The target is FliT from Azonexus, a member of a family of flagellar chaperones. Its binding site is largely helical, with many leucines and other nonpolar side chains and some charged ones among them.

Target sequence, which may be one domain of the protein: MPTERSLQALDQQLDTLLATLEHGDWDRLPDLEPSLLQALTAARSSSDAAQRKQIEALLQKLGRAIAACTQRKEQIAPLVNALATTAQTAVKA

Starting design, an 86-residue minibinder: MSEEEKEKLKEAIEKFVEFWNALDEEDEDDEEGGSSTATAFITLEFLYDYVEKNPEDFPEEIKIAIKLLKIILIAKEIIKALRRKL

Predicted starting complex, target first:
């Protein structure tokens, strides 16, 4: 079934993503982005006949991935916010 | 760097920071709200490419930050797509 196969691939891609995030391999994130974009396309185009339990499990994995990314995001946030200040000053100079 | 390139870079940085700080805000928009996400991807691709080409101008963590933001955005879009099937 195309929908079932697409969600199985998404599940495998999420396992890889979670392992990368939980291991702190931030330099590998660019390697994972293309497969996640493919997973997004598959999720949007799959048929309506998806099993609720399968979807709920995938949503839990996505929530864990976002939580791991958010934890790292909080560590970097001061540098990101400093960048906005620098950009505003540079343009006016 | 030309004045046009400086302005484009400033806009990209400002949009990146704006989107970075807005991630915790819940937005229950449907597919039409996704146009904001598509605009973010264009900005993030431009900024990432610029940082790769000018590594002396940016802390190394900024490349990671750009990718973290992209991953979070993609994950949120996948969540939206899956919830529509429930």
């Amino acid at each position: 079934m195309p929908t079932e196969r697409s969600l199985q691939a998404l599940d495998q891609q999420l396992d890889t993503l979670l392992a990368t995030l939980e291991h702190g391999d931030w330099d590998r994130l660019p390697d994972l982005e293309p497969s996640l974009l493919q997973a997004l396309t598959a999720a949007r185009s799959s048929s309506d006949a998806a099993q609720r339990k399968q979807i709920e499990a995938l949503l839990q994995k996505l929530g864990r991935a976002i939580a791991a990314c958010t934890q790292r995001k909080e560590q970097i946030a001061p540098l990101v916010n400093a960048l906005a200040t620098t950009a505003q000053t540079a343009v006016k100079a | 760097m030309s004045e046009e390139e400086k302005e484009k870079l400033k806009e990209a940085i400002e949009k990146f920071v704006e989107f970075w700080n807005a991630l915790d805000e819940e937005d229950e928009d449907d597919e039409e709200g996704g146009s904001s996400t598509a605009t973010a991807f264009i900005t993030l691709e431009f900024l990432y490419d610029y940082v790769e080409k000018n590594p002396e101008d940016f802390p190394e963590e900024i490349k990671i930050a750009i990718k973290l933001l992209k991953i979070i955005l993609i994950a949120k879009e996948i969540i939206k797509a899956l919830r529509r099937k429930l």

The binder's first helix lies along the target's C-terminal stretch, from K73 to V91, and its third helix runs from target W26 to target I55. Every structure and binding effect described here is a computational prediction, not a measurement. Each step applies substitutions to the current lead, initially the starting design, and is compared with it.

## Step 1: L23V

L23V is predicted to improve binding and becomes the current lead. The smaller valine, in the binder's first helix, packs against target K73 as leucine does. Its neighbor, binder D24, gains a salt bridge to that lysine, while a few packing contacts elsewhere disappear. The new charge pair may contribute to the gain.

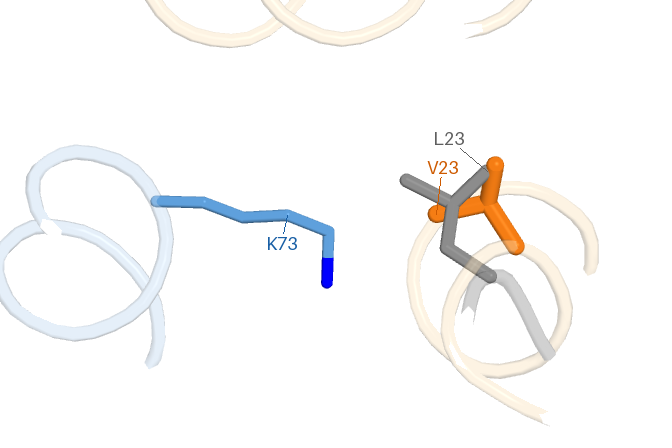
L23V beside target K73, with the old side chain in gray, the new one in orange and the target in blue. Here and below, any dashes link polar atoms that lie close in one sampled model; some don't hold up in repeat predictions, and the text doesn't count them.

## Step 2: W20Y/I79R

W20Y/I79R scores level with the current lead and is not kept. In the first helix, tyrosine adds a hydrogen bond to the backbone of target K73 and retains packing on A77 and V80, but loses I76. In the third, arginine keeps target L59 and exchanges L62 for I66, perhaps using its aliphatic stem in place of isoleucine.

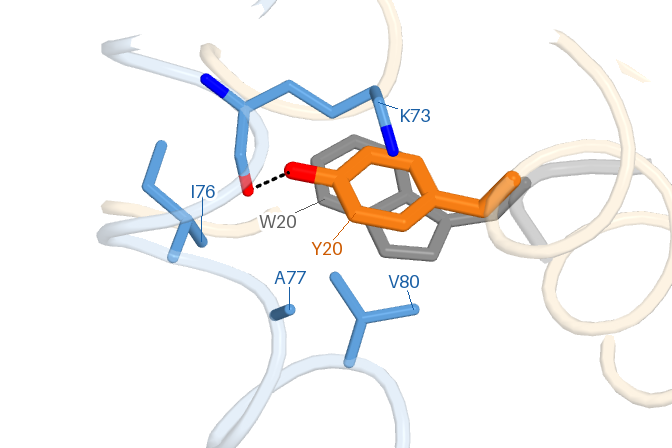
W20Y with target K73, I76, A77 and V80.

## Step 3: A22S

The modelled interaction is essentially unchanged by A22S, which is set aside. Neither alanine nor serine at this first-helix position makes lasting contact with the target, so the added hydroxyl has no evident partner there.

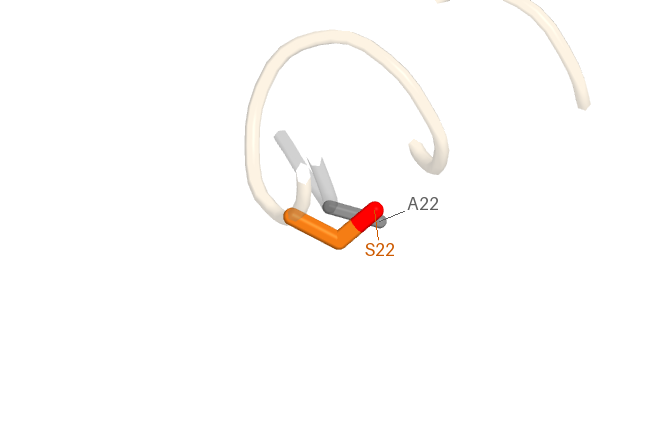
A22S, with no target residue near enough to be drawn.

## Step 4: K10E/K67F

The calculation shows no preference for K10E/K67F, so the current lead stands. Glutamate in the first helix only grazes target Q88, where the lysine has no stable contact. In the third helix, phenylalanine gives up the salt bridge to target E33 but packs against it, as well as L29 and P30. Packing may compensate for the lost charge pair.

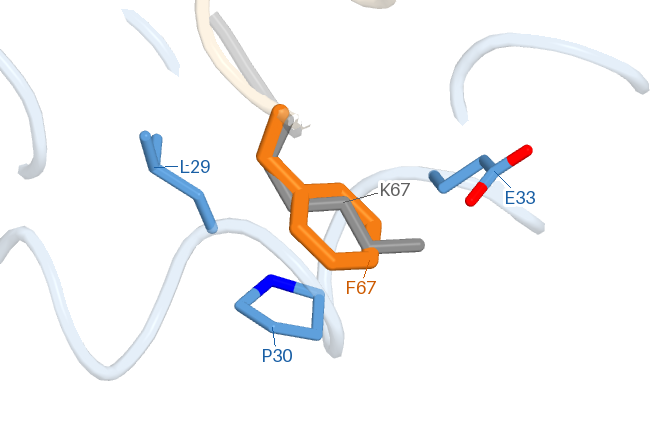
K67F with target L29, P30 and E33.

## Step 5: K85N

K85N leaves predicted binding about the same and is not adopted. Near the binder's C terminus, lysine hydrogen-bonds to target A43 and S46 and packs on I55. The shorter asparagine keeps the bond to the S46 backbone and rests against S47, suggesting that lysine's full reach is dispensable.

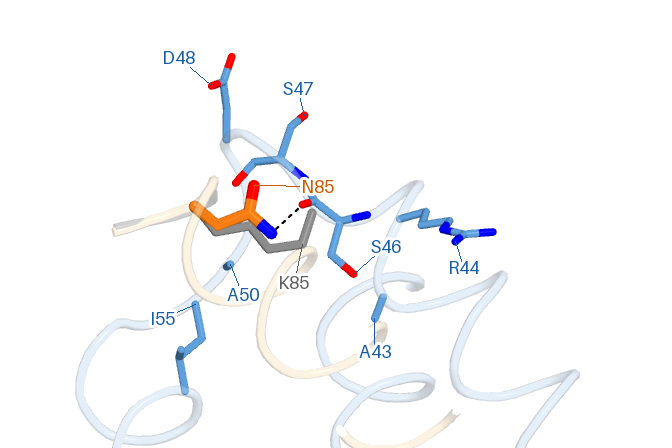
K85N with target A43, S46, S47 and I55.

## Step 6: L68F/A75S

L68F/A75S scores below the current lead and is discarded. Both positions lie in the third helix. Phenylalanine keeps leucine's contacts with target L29, C69 and R72 and adds L21, W26 and I76, while serine stays against target I66. Elsewhere, binder N21 loses its hydrogen bond to target N81. The ring may crowd its surroundings, or the hydroxyl may suit a nonpolar neighbor poorly; the pair does not separate these possibilities.

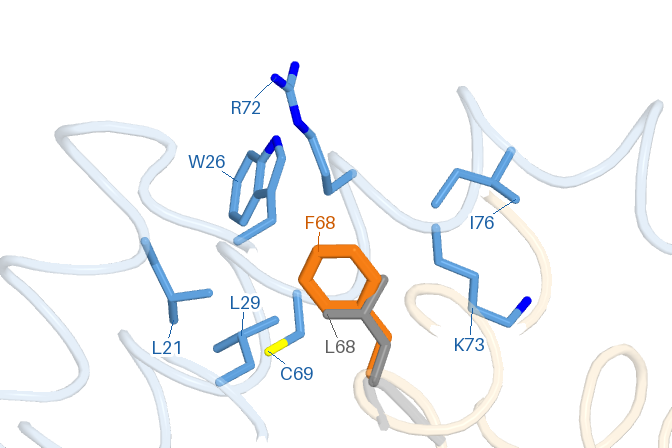
L68F with target L21, W26, L29, C69, R72 and I76.

## Step 7: K67Q/I78L

K67Q/I78L is favored by the calculation and becomes the current lead, retaining V23. Glutamine replaces the salt bridge to target E33 with a hydrogen bond and still packs on L29 and P30. Further along the third helix, leucine keeps target L10, L40 and L62 but loses L36 and A39. Binder K10 and F16 gain packing on the target's C-terminal stretch. The local contacts do not readily explain the gain, and neither substitution can be credited alone.

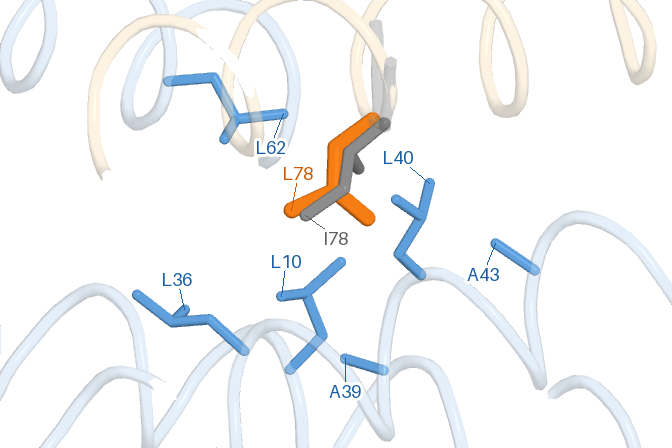
I78L with target L10, L36, A39, L40 and L62.

## Step 8: K6R/I79R

With K6R/I79R, predicted binding holds steady, and the pair is not carried forward. At binder position 6, either basic residue merely brushes target V91. Arginine at 79 again retains target L59 and loses L62. As in step 2, the position appears to accept a long, charged side chain.

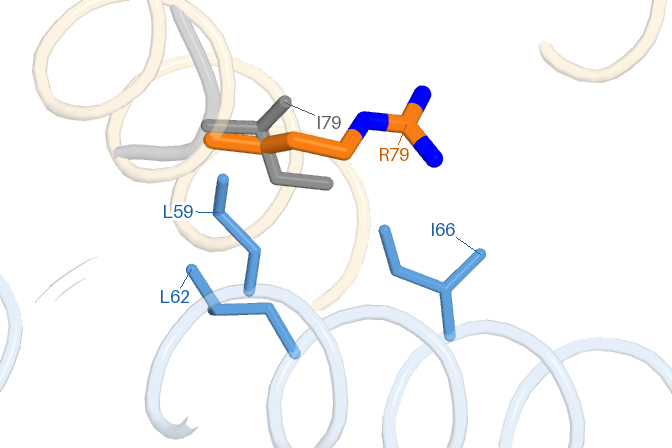
I79R with target L59, L62 and I66.

## Step 9: I64Q

I64Q scores about the same as the current lead, which is retained. Early in the third helix, isoleucine packs on target W26 and I76. Glutamine keeps W26 and trades the I76 contact for a hydrogen bond to R72, plausibly an even exchange on this mixed polar and nonpolar surface.

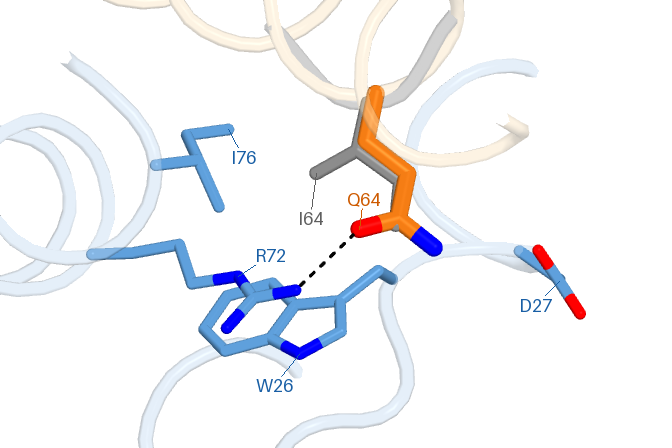
I64Q with target W26, R72 and I76.

## Step 10: A75L

A75L is neither favored nor disfavored by the calculation and is not kept. Alanine touches only target I66, whereas leucine also reaches L17, L62 and A65. Nearby contacts rearrange, with binder I71 losing target C69 but gaining E33 and L36. There seems to be room for a larger nonpolar group, but no net benefit from filling it.

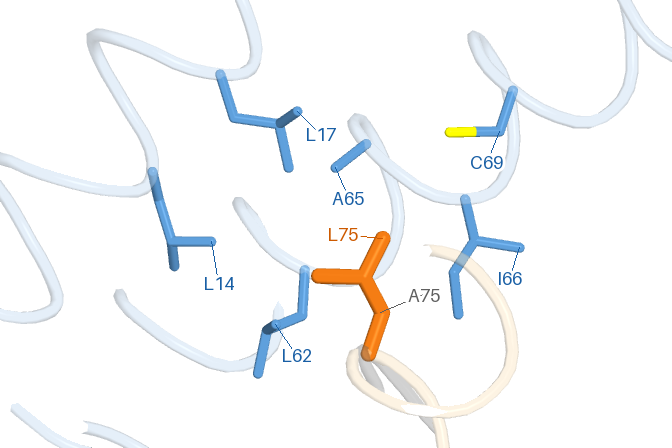
A75L with target L17, L62, A65 and I66.

## Step 11: E77Q

Predicted binding barely moves with E77Q, so glutamate stays. This third-helix residue packs on target L40 and forms a salt bridge with R44. Glutamine, similar in shape but neutral, keeps the packing and hydrogen-bonds to R44, which suggests that a polar partner is sufficient.

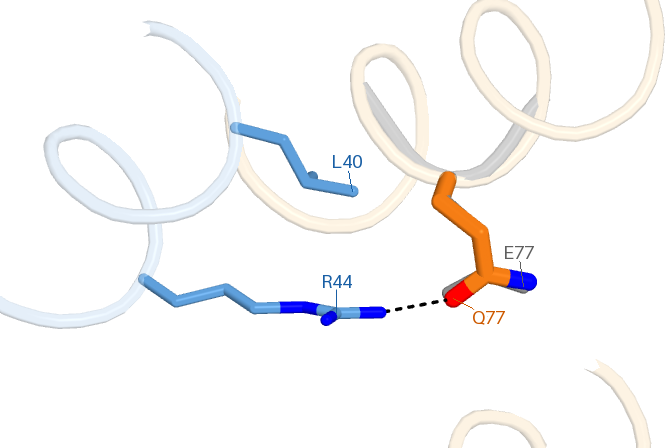
E77Q with target L40 and R44.

## Step 12: K8R

K8R has no clear effect on the modelled interaction and is left out. It preserves the positive charge at a first-helix position where neither side chain consistently touches the target.

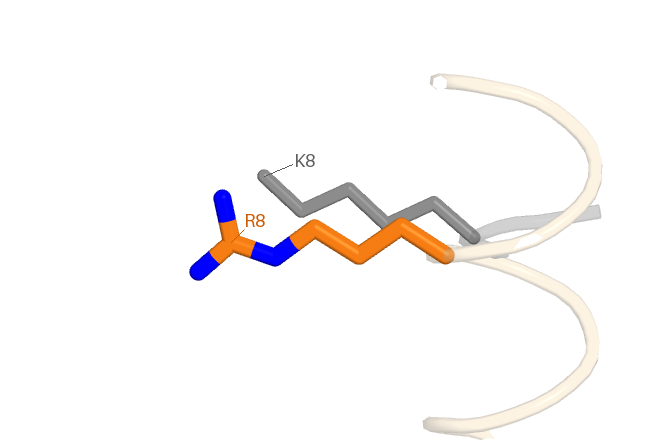
K8R, with no target residue within drawing range.

## Step 13: K10L/W20Y

K10L/W20Y scores on a par with the current lead and does not replace it. Leucine keeps lysine's contact with target V91 and swaps Q88 for A87. Tyrosine repeats its behavior from step 2, losing target I76 and gaining a hydrogen bond to the K73 backbone. Either aromatic ring appears adequate for covering target A77 and V80.

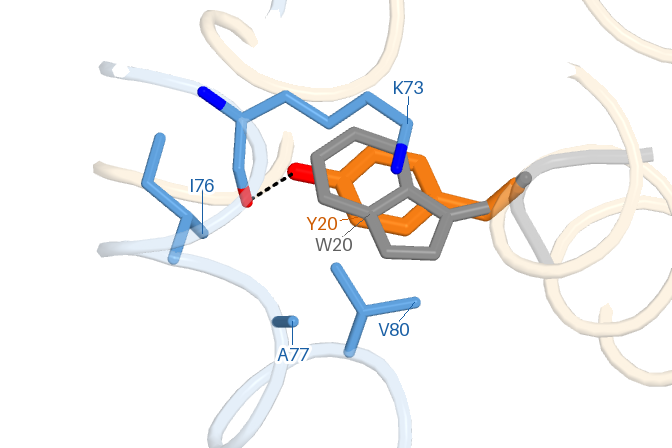
W20Y with target K73, I76, A77 and V80.

## Step 14: E61I/E77Y

E61I/E77Y is predicted to impair binding and is dropped. At the start of the third helix, isoleucine packs on target I76 and L79 as glutamate does. Tyrosine keeps target L40 but makes no polar contact with R44, and several first-helix contacts shift. Since E77Q keeps a bond to R44 and is tolerated, losing that bond is a plausible cause, although E61I may also contribute.

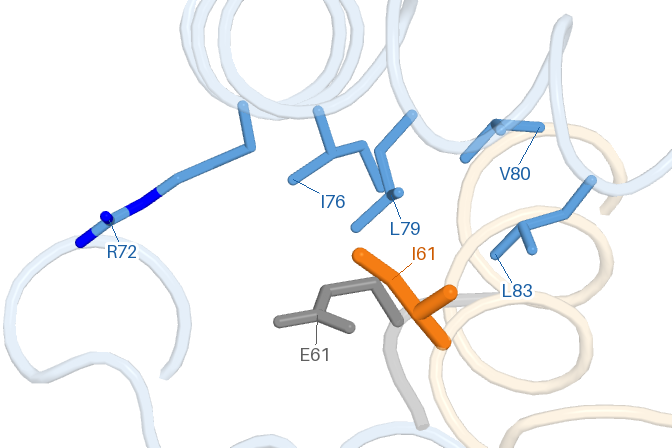
E61I with target I76, L79 and nearby residues.

## Step 15: L78V/L82V

The modelled interaction gets much weaker with L78V/L82V, and both leucines stay. These binder positions are about a helical turn apart. V78 keeps target L40 and touches R44 but no longer reaches L10 or L62, while V82 keeps I55 and L59 but loses L58. The shorter side chains probably leave this hydrophobic region underfilled, though their separate shares are unknown.

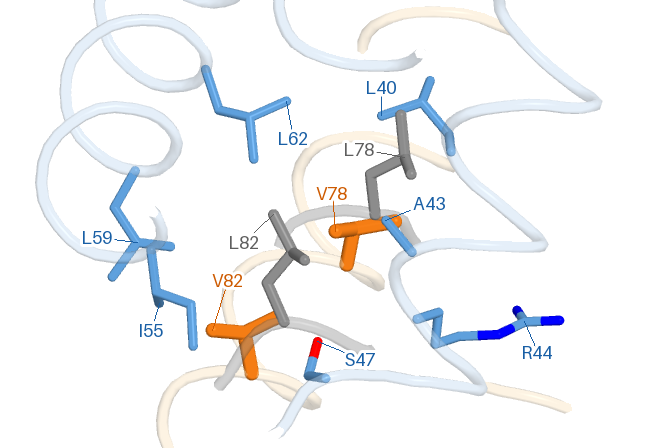
L78V and L82V with target L40, R44, I55, L59 and L62.

## Step 16: L78Y/A81L

L78Y/A81L is disfavored by the calculation and is not adopted. Tyrosine keeps leucine's contacts, adds target A39 and hydrogen-bonds to the backbone of L36 and L40. Leucine at binder position 81 extends from target A43 to R44. Meanwhile, binder I74 loses target L36, and binder K85 loses its bond to target A43. The added bulk at one or both positions may disturb the neighboring fit.

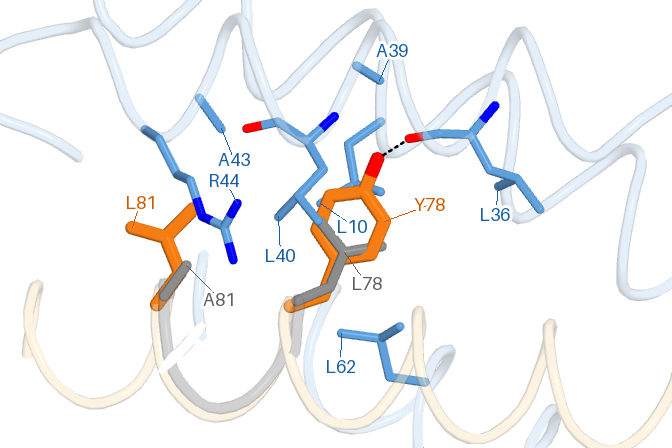
L78Y and A81L with target L10, L36, A39, L40, A43 and R44.

## Step 17: V51I/L78I

V51I/L78I scores much like the current lead, which remains in place. Binder position 51, in the second helix, has no persistent target contact with either residue. Restoring isoleucine at 78 preserves packing on target L10, L40 and L62. The two isomers thus appear similarly suitable, which cautions against attributing step 7 to leucine alone.

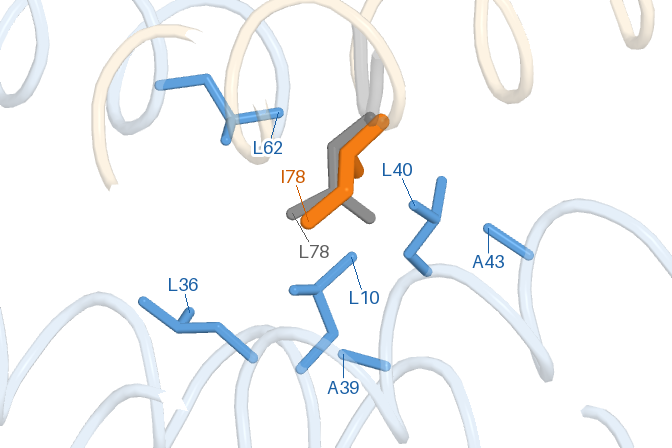
L78I with target L10, L40 and L62.

## Step 18: L82M

No clear change in binding is predicted for L82M, and it is not retained. The flexible methionine keeps leucine's contacts with target I55, L58 and L59 and extends to L7 and L10. It appears to fill this nonpolar region adequately, with no advantage from the extra reach.

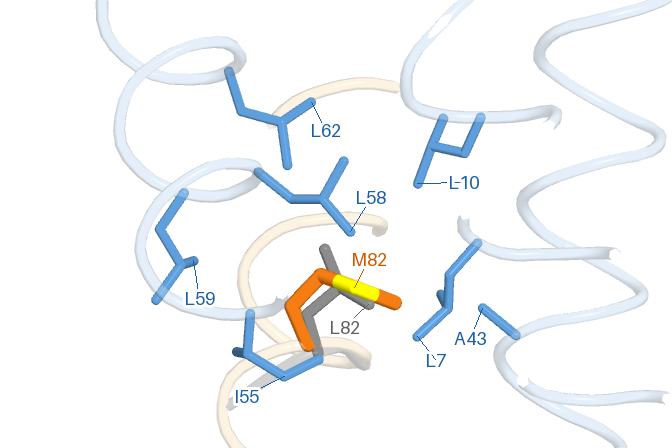
L82M with target L7, L10, I55, L58 and L59.

## Step 19: I71N/K76W

I71N/K76W scores far below the current lead and is discarded. In the current lead's third helix, I71 packs on target L17 and C69, while K76 only skims I66. The variant cannot be placed reliably on the target, so its contacts are unknown. A polar amide at a hydrophobic contact is a plausible cause, but an effect of the bulky tryptophan cannot be excluded.

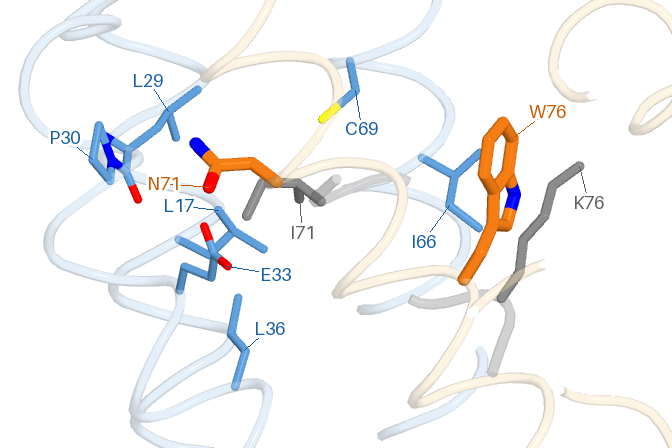
I71N and K76W laid onto the earlier design's pose, with target L17, I66, C69 and nearby residues.

## Final design

The best design overall is the lead from step 7, carrying L23V/K67Q/I78L. It scores above the starting design, and its interface is predicted with confidence.

Final sequence: MSEEEKEKLKEAIEKFVEFWNAVDEEDEDDEEGGSSTATAFITLEFLYDYVEKNPEDFPEEIKIAIQLLKIILIAKELIKALRRKL

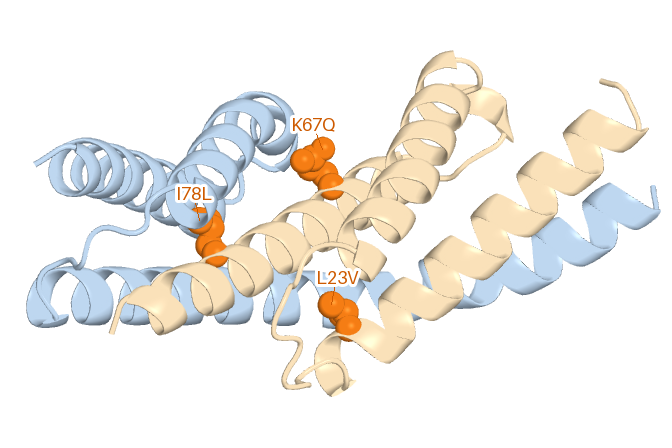
The final complex, with the target in pale blue, the binder in pale orange and side chains that differ from the start as orange spheres.

## What the predictions favor

The predictions favor a well-fitted nonpolar face on the binder's third helix. This means leucine or isoleucine at 78 against target L10, L40 and L62, and leucine or methionine at 82 against target I55, L58 and L59. Binder L68 and I71, both beside target C69, are best retained, although each is replaced only as part of a pair.

In the first helix, the favored arrangement is tryptophan or tyrosine at 20 over target A77 and V80, with valine at 23 and aspartate at 24 beside target K73. Binder I13, F16 and V17 extend this packing but are untested. Charged target residues can be met by neutral partners: binder Q67 bonds to E33, and either glutamate or glutamine at 77 serves R44. Binder positions 64, 75, 79 and 85 tolerate some variation.

The calculation most strongly disfavors shortening both 78 and 82 to valine, and pairing a polar 71 with a bulky 76. It also disfavors L68F/A75S, E61I/E77Y and L78Y/A81L, each of which introduces an aromatic ring on the third helix, though the tolerated K67F shows this is no general rule. Additional contacts alone do not reliably improve predicted binding.